# Side-chain replacements in a minibinder against a clan AA aspartic protease

The target, a clan AA aspartic protease from the TACK group: MGVRVRVSIRYKENNITTVALVNSGYESEIPEIHLPLALARRLGLPLERLRAERYRVVGSETTTYVLGYVEVKVITEDRESEWVRARAVSVPGEPEVLLGDAIIEELGIDVVKPRSGLWRFIDEEKLRRSEEAEYWVE

The starting 71-residue minibinder: SEEELREVERGFVEMARLYGRDEAEALRLARRAYAEYGGNPHFLIFIFAEAAAVRTSESLEDRLFRLLRLN

Structure prediction before any mutation:
């Protein structure tokens, strides 16, 4: 449920392509991306130096761990976005890559029909369909 | 250090409360994890939280130490 797009995520010389959930309810002051633990390990993020932050969401308390910074771009069959620098965070137990609202805007993603899974690049009229979800588990 | 150990203990117990796990077990696991791995308390607490967040067929202890060994 929701709109999902294919992204490449880069940290230093490591680059991984996966599917991310476009989550406009995920509010952030700067471009931010949630990474599952398994993906963060594979990217080589320096987990031994991570920092903890606490966030409150309606209905629960959540601890978010700041992993560092990565670069992200959207990939489609005929077009790619530019690379966008984003703060990488992780919430324990969350197996999907999630895009916060700030990085959604920087990537140029416009969700047109969220239930139907339709989106576009903001500067195009071409509608694109959501990808299938991908989960990262240990 | 003793300060780091106390931080790991507090963090494990707090995450146990959050995810509905036994606090006495969390305290024992904190001590073992710190003794075996040391290092950044936030990392140990994060891995414990990851292990605690989803119930599986693995015991909490087995999952915690499996995840720690992956690093």
């Amino acid at each position: 449920m929701g709109v999902r797009v294919r992204v490449s995520i880069r940290y230093k010389e490591n680059n991984i392509t996966t599917v991310a959930l476009v989550n406009s309810g995920y509010e952030s002051e700067i471009p931010e991306i949630h990474l599952p633990l398994a993906l963060a390990r594979r990217l080589g993020l320096p987990l031994e130096r991570l920092r903890a932050e606490r966030y409150r969401v309606v209905g629960s308390e959540t601890t978010t761990y700041v992993l560092g910074y990565v670069e992200v771009k959207v990939i489609t069959e005929d077009r790619e976005s530019e690379w966008v620098r984003a703060r990488a965070v992780s919430v324990p137990g969350e197996p999907e890559v999630l895009l916060g609202d700030a990085i959604i805007e920087e990537l140029g993603i416009d969700v047109v029909k969220p239930r139907s899974g339709l989106w576009r690049f903001i500067d195009e009229e071409k509608l694109r369909r959501s990808e299938e979800a991908e989960y990262w588990v240990e | 250090s003793e300060e780091e150990l106390r931080e790991v203990e507090r963090g494990f117990v707090e995450m146990a409360r959050l995810y509905g796990r036994d606090e006495a077990e969390a305290l024992r696991l904190a001590r073992r994890a710190y003794a075996e791995y040391g290092g950044n308390p936030h990392f140990l607490i994060f891995i414990f939280a990851e292990a605690a967040a989803v119930r599986t067929s693995e015991s909490l202890e087995d999952r915690l130490f499996r995840l720690l060994r992956l690093n």

The site on the target combined a hydrophobic patch (L37, L47, L50, Y65 and P92) with exposed backbone and charged neighbors such as R41, E48 and R54. The binder laid its third helix across the patch, with F46 in the middle. Its first helix reached target R54 through E14, and its C-terminal end met target R41.

All structures and binding effects here were inferred by computation, not observed in experiments.

## Step 1: F43V, A49L and A53S

Compared with the starting design, the F43V, A49L and A53S variant ranked far lower for predicted binding. Binder F43 had rested against target L47 and E48, and both alanines against target P92. No reliable complex emerged, so the loss could not be traced to any one replacement.

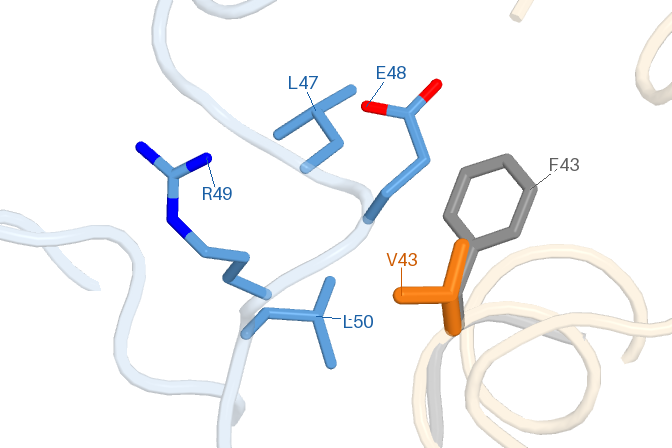
F43V overlaid on the earlier pose near target L47, E48 and L50, with the old side chain gray, the new one orange and target residues blue. Dashes in these pictures mark polar contacts in a single prediction; some don't hold up in repeat predictions, and the text doesn't count them.

## Step 2: H42D and L70V

The H42D and L70V variant was predicted to bind more tightly than the starting design, and both replacements were carried forward. The histidine had touched only target A52, whereas aspartate lay along L50, R51 and A52 and hydrogen-bonded to the A52 backbone. Valine kept the contact with target R41, and binder F43 now reached target L50. The new hydrogen bond was a plausible source of the gain, though neither replacement was tested alone.

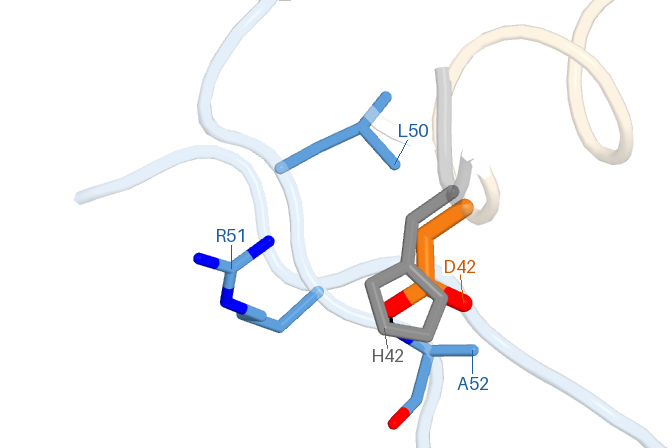
H42D beside target L50, R51 and A52.

## Step 3: E50Y

Introduced into the best design so far, E50Y produced a large loss in predicted binding. The glutamate had leaned on target L37 and hydrogen-bonded to the backbone of target G93. Tyrosine removed a negative charge near target E138, yet no dependable pose was found. The bulky ring probably could not reproduce that backbone bond.

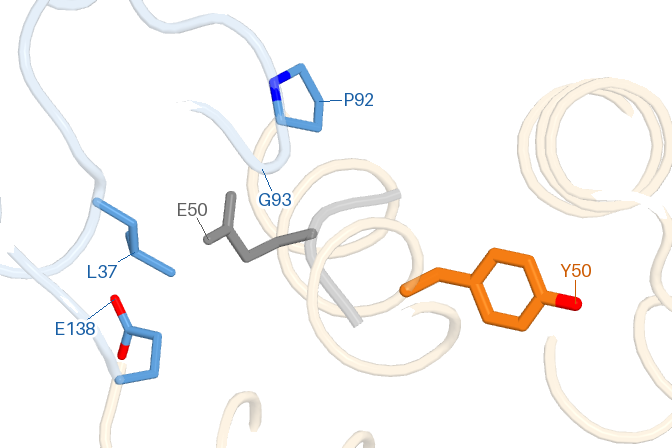
E50Y overlaid on the earlier pose near target L37, G93 and E138.

## Step 4: N40E and R63Q

The computed effect of N40E with R63Q was strongly unfavorable. Binder N40 had hydrogen-bonded to the backbone of target E48 and L50, but glutamate only grazed E48, perhaps because it cannot donate a hydrogen bond as an amide can. Glutamine lost the arginine's faint contact with target E138. Binder F43 also let go of target L50, and binder L67 and V70 lost their contacts with target R41.

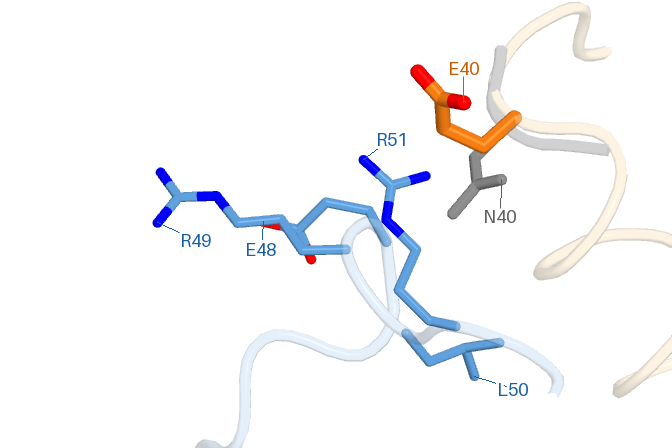
N40E beside target E48, R49 and L50.

## Step 5: A49L

Modelling A49L suggested much poorer binding. The alanine had sat directly against target P92, and with leucine the binder could not be placed reliably. There was probably too little room for the larger side chain. This replacement alone could have accounted for the loss in step 1.

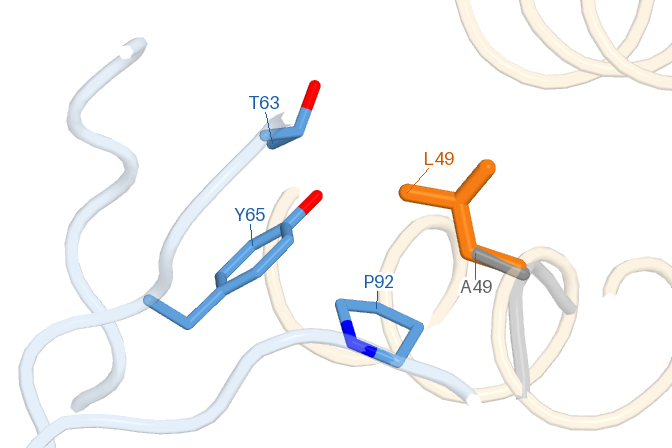
A49L near target T63, Y65 and P92.

## Step 6: F46L and L67M

Against the best design so far, F46L with L67M ranked far lower for predicted binding. Binder F46 had spanned target L37, L50, Y65, S90 and P92, while L67 touched target E138 and bonded to target R41 through its backbone. The variant had no trustworthy pose. Leucine may have underfilled the ring's place, but the methionine could also have contributed.

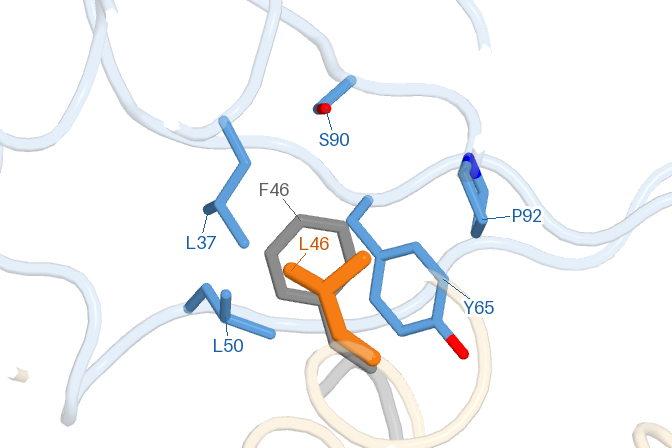
F46L among target L37, L50, Y65, S90 and P92.

## Step 7: I45A and E50M

The I45A and E50M variant was expected to bind much less tightly than the best design so far, and its placement was uncertain. Binder I45 had only brushed target Y65. Methionine lacks the carboxylate with which binder E50 presumably held the target's G93 backbone, making it the likelier cause, although I45A was not tested separately.

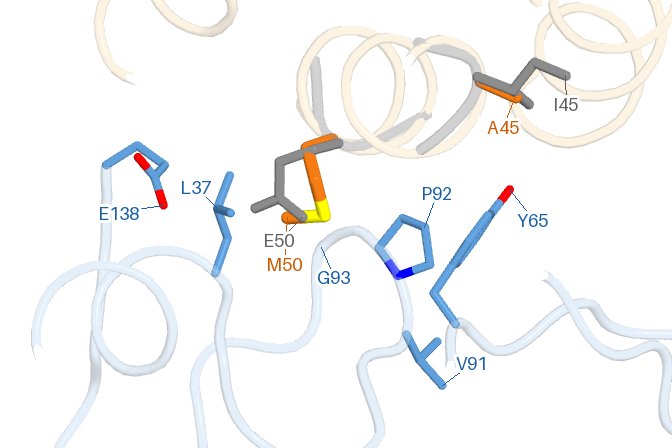
E50M and I45A overlaid on the earlier pose near target L37, Y65 and G93.

## Step 8: D42E and F46Y

Together, D42E and F46Y produced a loss in predicted binding. Glutamate kept the hydrogen bond to target A52 but no longer touched L50. Tyrosine retained the phenylalanine's contacts and added a hydrogen bond to target S90. However, binder L67 and V70 lost their hold on target R41, so the larger side chains may have shifted the binder.

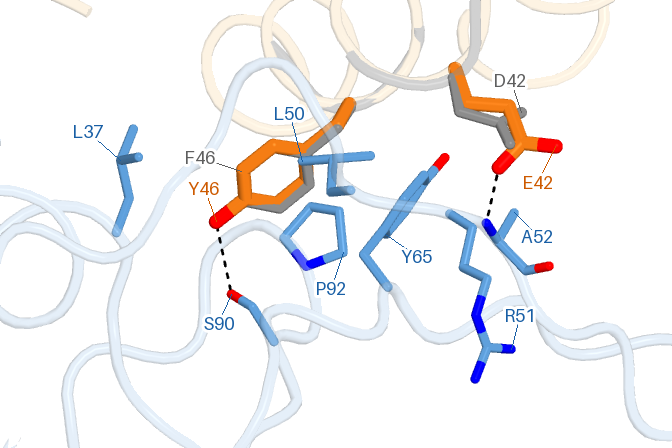
F46Y and D42E near target L50, A52, Y65 and S90.

## Step 9: D42W

The predicted effect of D42W was very unfavorable. Tryptophan still touched target L50 and A52 but gave up the R51 contact and the A52 backbone bond. The binder's N40 and F43 lost their links to target L50, and its L67 lost the bond to target R41. A new salt bridge from binder R66 to target E138 did not compensate. The large ring seemed to disturb the surrounding fit.

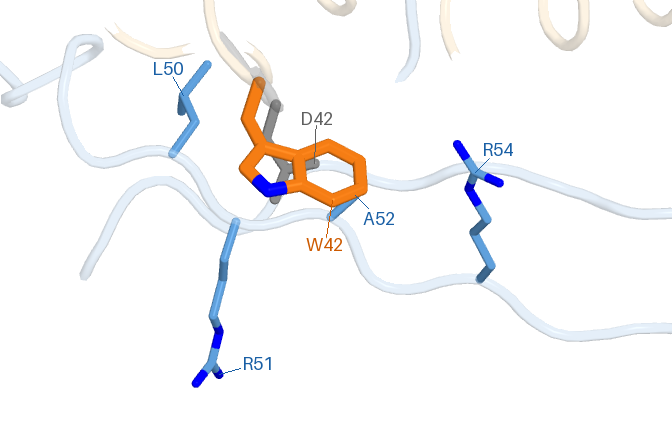
D42W beside target L50, R51, A52 and R54.

## Step 10: A49D and V70R

Calculations on A49D with V70R pointed to far poorer binding, without a credible complex. Aspartate put a charge where alanine had met the nonpolar ring of target P92, and arginine put a positive charge where valine had touched target R41. Either could have been costly.

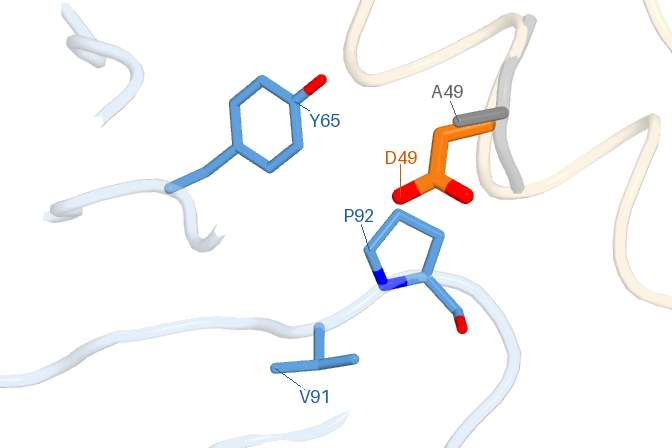
A49D overlaid on the earlier pose near target Y65, V91 and P92.

## Step 11: A53S

Compared with the best design so far, A53S ranked higher for predicted binding and was kept. Alanine had rested on target P92, while serine only skimmed P92 and G93. A small polar group may have suited this edge of the site, but the contacts did not explain the gain. In step 1, any such benefit had been masked by the other replacements.

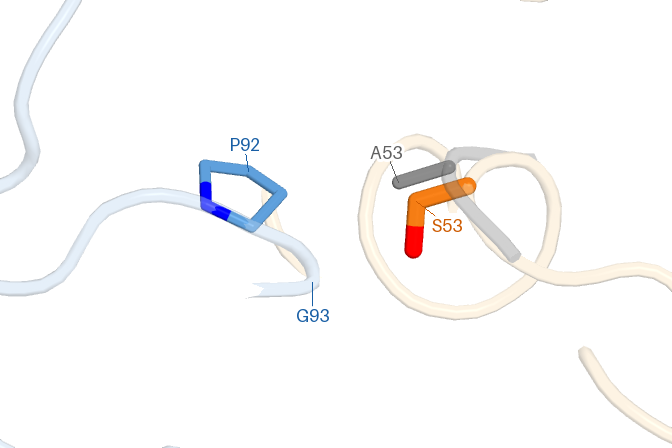
A53S beside target P92 and G93.

## Step 12: E4A, M15K and V70L

The E4A, M15K and V70L variant was predicted to bind more tightly than the best design so far, and all three were carried forward. Binder position 4 had no lasting target contact before or after. Methionine had grazed target Y65, whereas the long, polar lysine hydrogen-bonded to target T63. V70L restored the original leucine, still against target R41. Binder E14 also came near the like-charged target E61. The lysine's bond may have helped, but its share was not isolated.

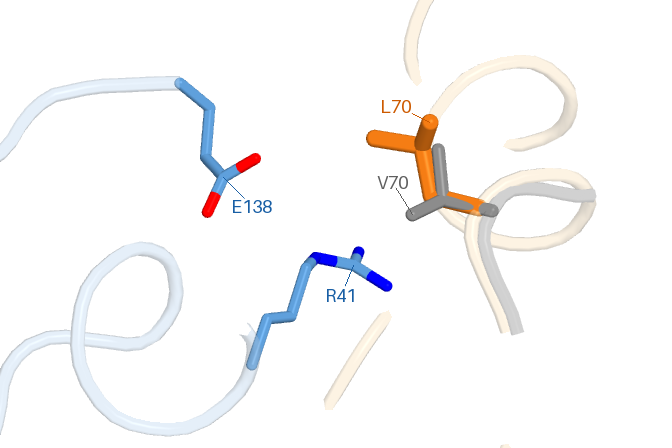
V70L beside target R41 and E138.

## Step 13: F46I and L67Q

Adding F46I and L67Q caused a steep drop in predicted binding and left no reliable pose. Branched isoleucine probably could not cover the patch between target L37, Y65 and P92 as the flat ring had. Glutamine also replaced the leucine beside target R41 and E138, so the two effects were entangled.

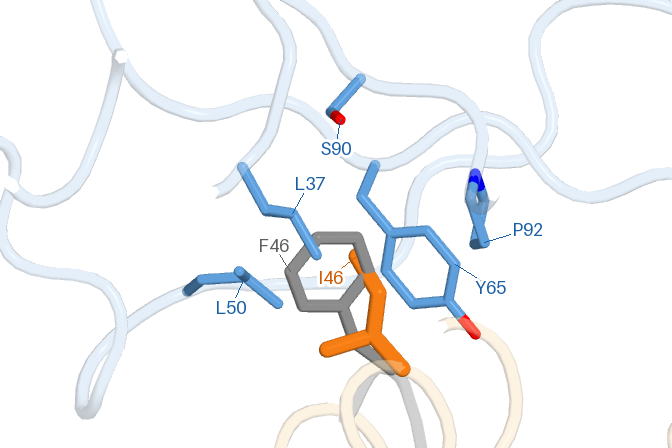
F46I among target L37, L50, Y65, S90 and P92.

## Step 14: F43W and I47M

The modelled effect of F43W with I47M was unfavorable. Tryptophan touched target L47, E48 and L50 just as phenylalanine had, and methionine took over the isoleucine's contact with target L37. The unchanged partners offered no explanation, though the original shapes may have fitted more closely.

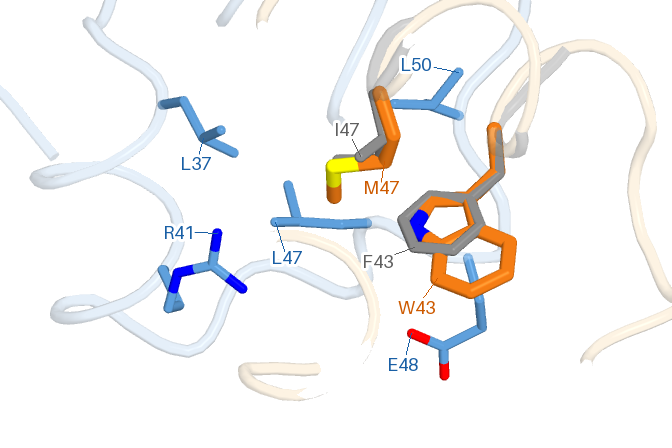
F43W and I47M near target L37, L47, E48 and L50.

## Step 15: Y19E, A49D and E50K

Modelling Y19E, A49D and E50K together suggested much weaker binding, with no convincing placement. Binder Y19 had lightly touched target P92 and A49 had sat against it, so the variant put acids near a nonpolar ring. Lysine might have attracted target E138, but it could not accept a hydrogen bond from the target's G93 backbone. The individual costs remained unknown.

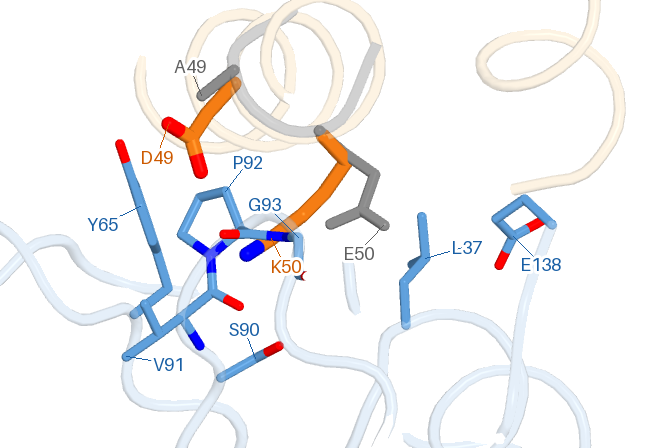
E50K and A49D overlaid on the earlier pose near target P92, G93 and E138.

## Step 16: N40H and L67Q

Set against the best design so far, N40H with L67Q ranked far lower for predicted binding, and no dependable complex formed. Histidine can form hydrogen bonds, but its ring may not have matched the asparagine's fit to the backbone of target E48 and L50. L67Q, near target R41, again prevented a clean attribution.

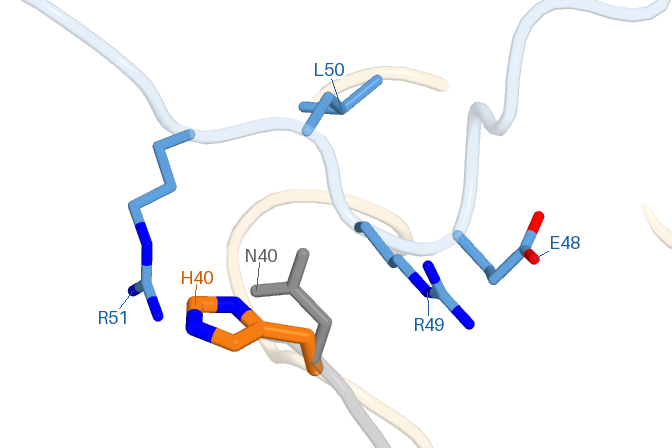
N40H beside target E48, R49 and L50.

## Step 17: I45H, E50D and R63H

The I45H, E50D and R63H variant was expected to bind less tightly than the best design so far. Aspartate preserved the contacts with target L37 and the G93 backbone and also touched P92. H45 brushed target Y65 as isoleucine had, while H63 lost the light contact with target E138. Binder R66 gained a bond to the target's E138 backbone and binder L67 reached target L37, but binder K15 lost its bond to target T63. The retained acid may explain why this was the mildest loss among variants changing position 50.

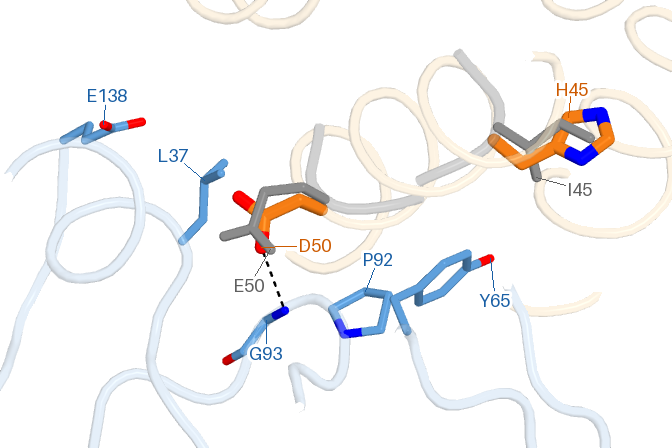
E50D and I45H near target L37, Y65, P92 and G93.

## Step 18: N40M

On its own, N40M produced a large loss in predicted binding. Methionine lay against target E48 but made neither of the asparagine's hydrogen bonds to the target's E48 and L50 backbone. Together with steps 4 and 16, this suggested that the small amide's bonding geometry mattered more than surface contact.

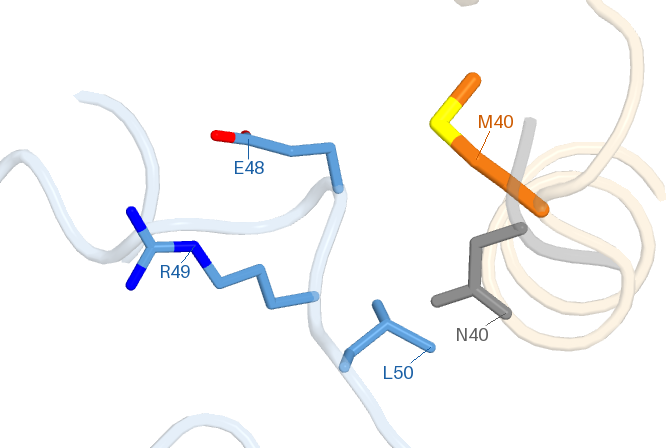
N40M beside target E48, R49 and L50.

## Step 19: D42T

The computed effect of D42T was unfavorable. Threonine kept the contacts with target R51 and A52 and added L50 and Y65, but lost the A52 backbone bond. Binder F43 also slipped off target L50, while binder R66 bonded to the target's E138 backbone. The extra packing apparently could not replace the aspartate's hydrogen bond.

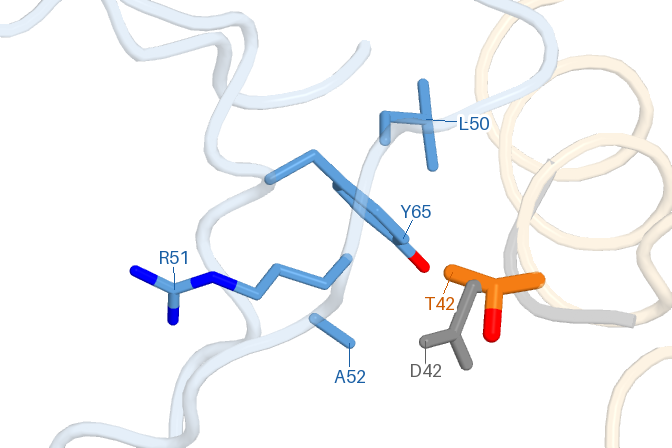
D42T beside target L50, R51, A52 and Y65.

## What the target wants from a binder

The best design overall came from step 12 and carried E4A, M15K, H42D and A53S. Its interface was modelled with confidence, and it ranked far above the start for predicted binding.

Its sequence: SEEALREVERGFVEKARLYGRDEAEALRLARRAYAEYGGNPDFLIFIFAEAASVRTSESLEDRLFRLLRLN

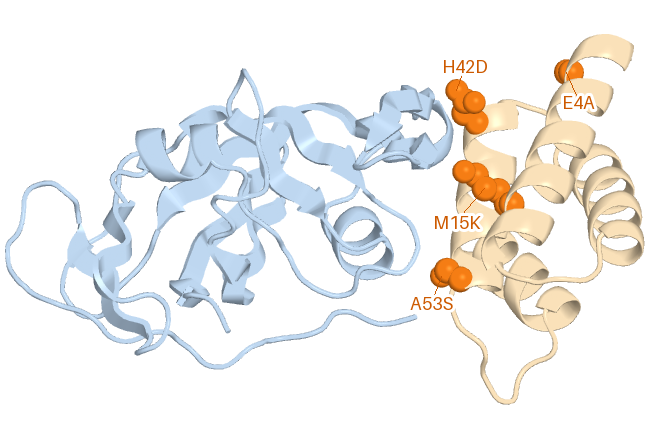
The final complex, with the target pale blue, the binder pale orange and side chains that differ from the start as orange spheres.

The predictions favored a closely fitted hydrophobic center: binder F46 across the main patch, F43 on target L47 and L50, I47 on target L37, and a small A49 against target P92. Around it, they favored polar side chains that bonded to the target's backbone: N40 to E48 and L50, D42 to A52, and E50 to G93.

At the edges, the preferred design had serine at binder position 53, K15 bonded to target T63, E14 paired with target R54, and L67, L70 and N71 holding target R41. Of these, only the serine was tested alone.

The clearest things to avoid were extra bulk at binder positions 42, 49 and 50, and trading a backbone hydrogen bond for hydrophobic contact. Variants lacking an aromatic ring at position 46 also fared very poorly in the predictions, though each carried another replacement.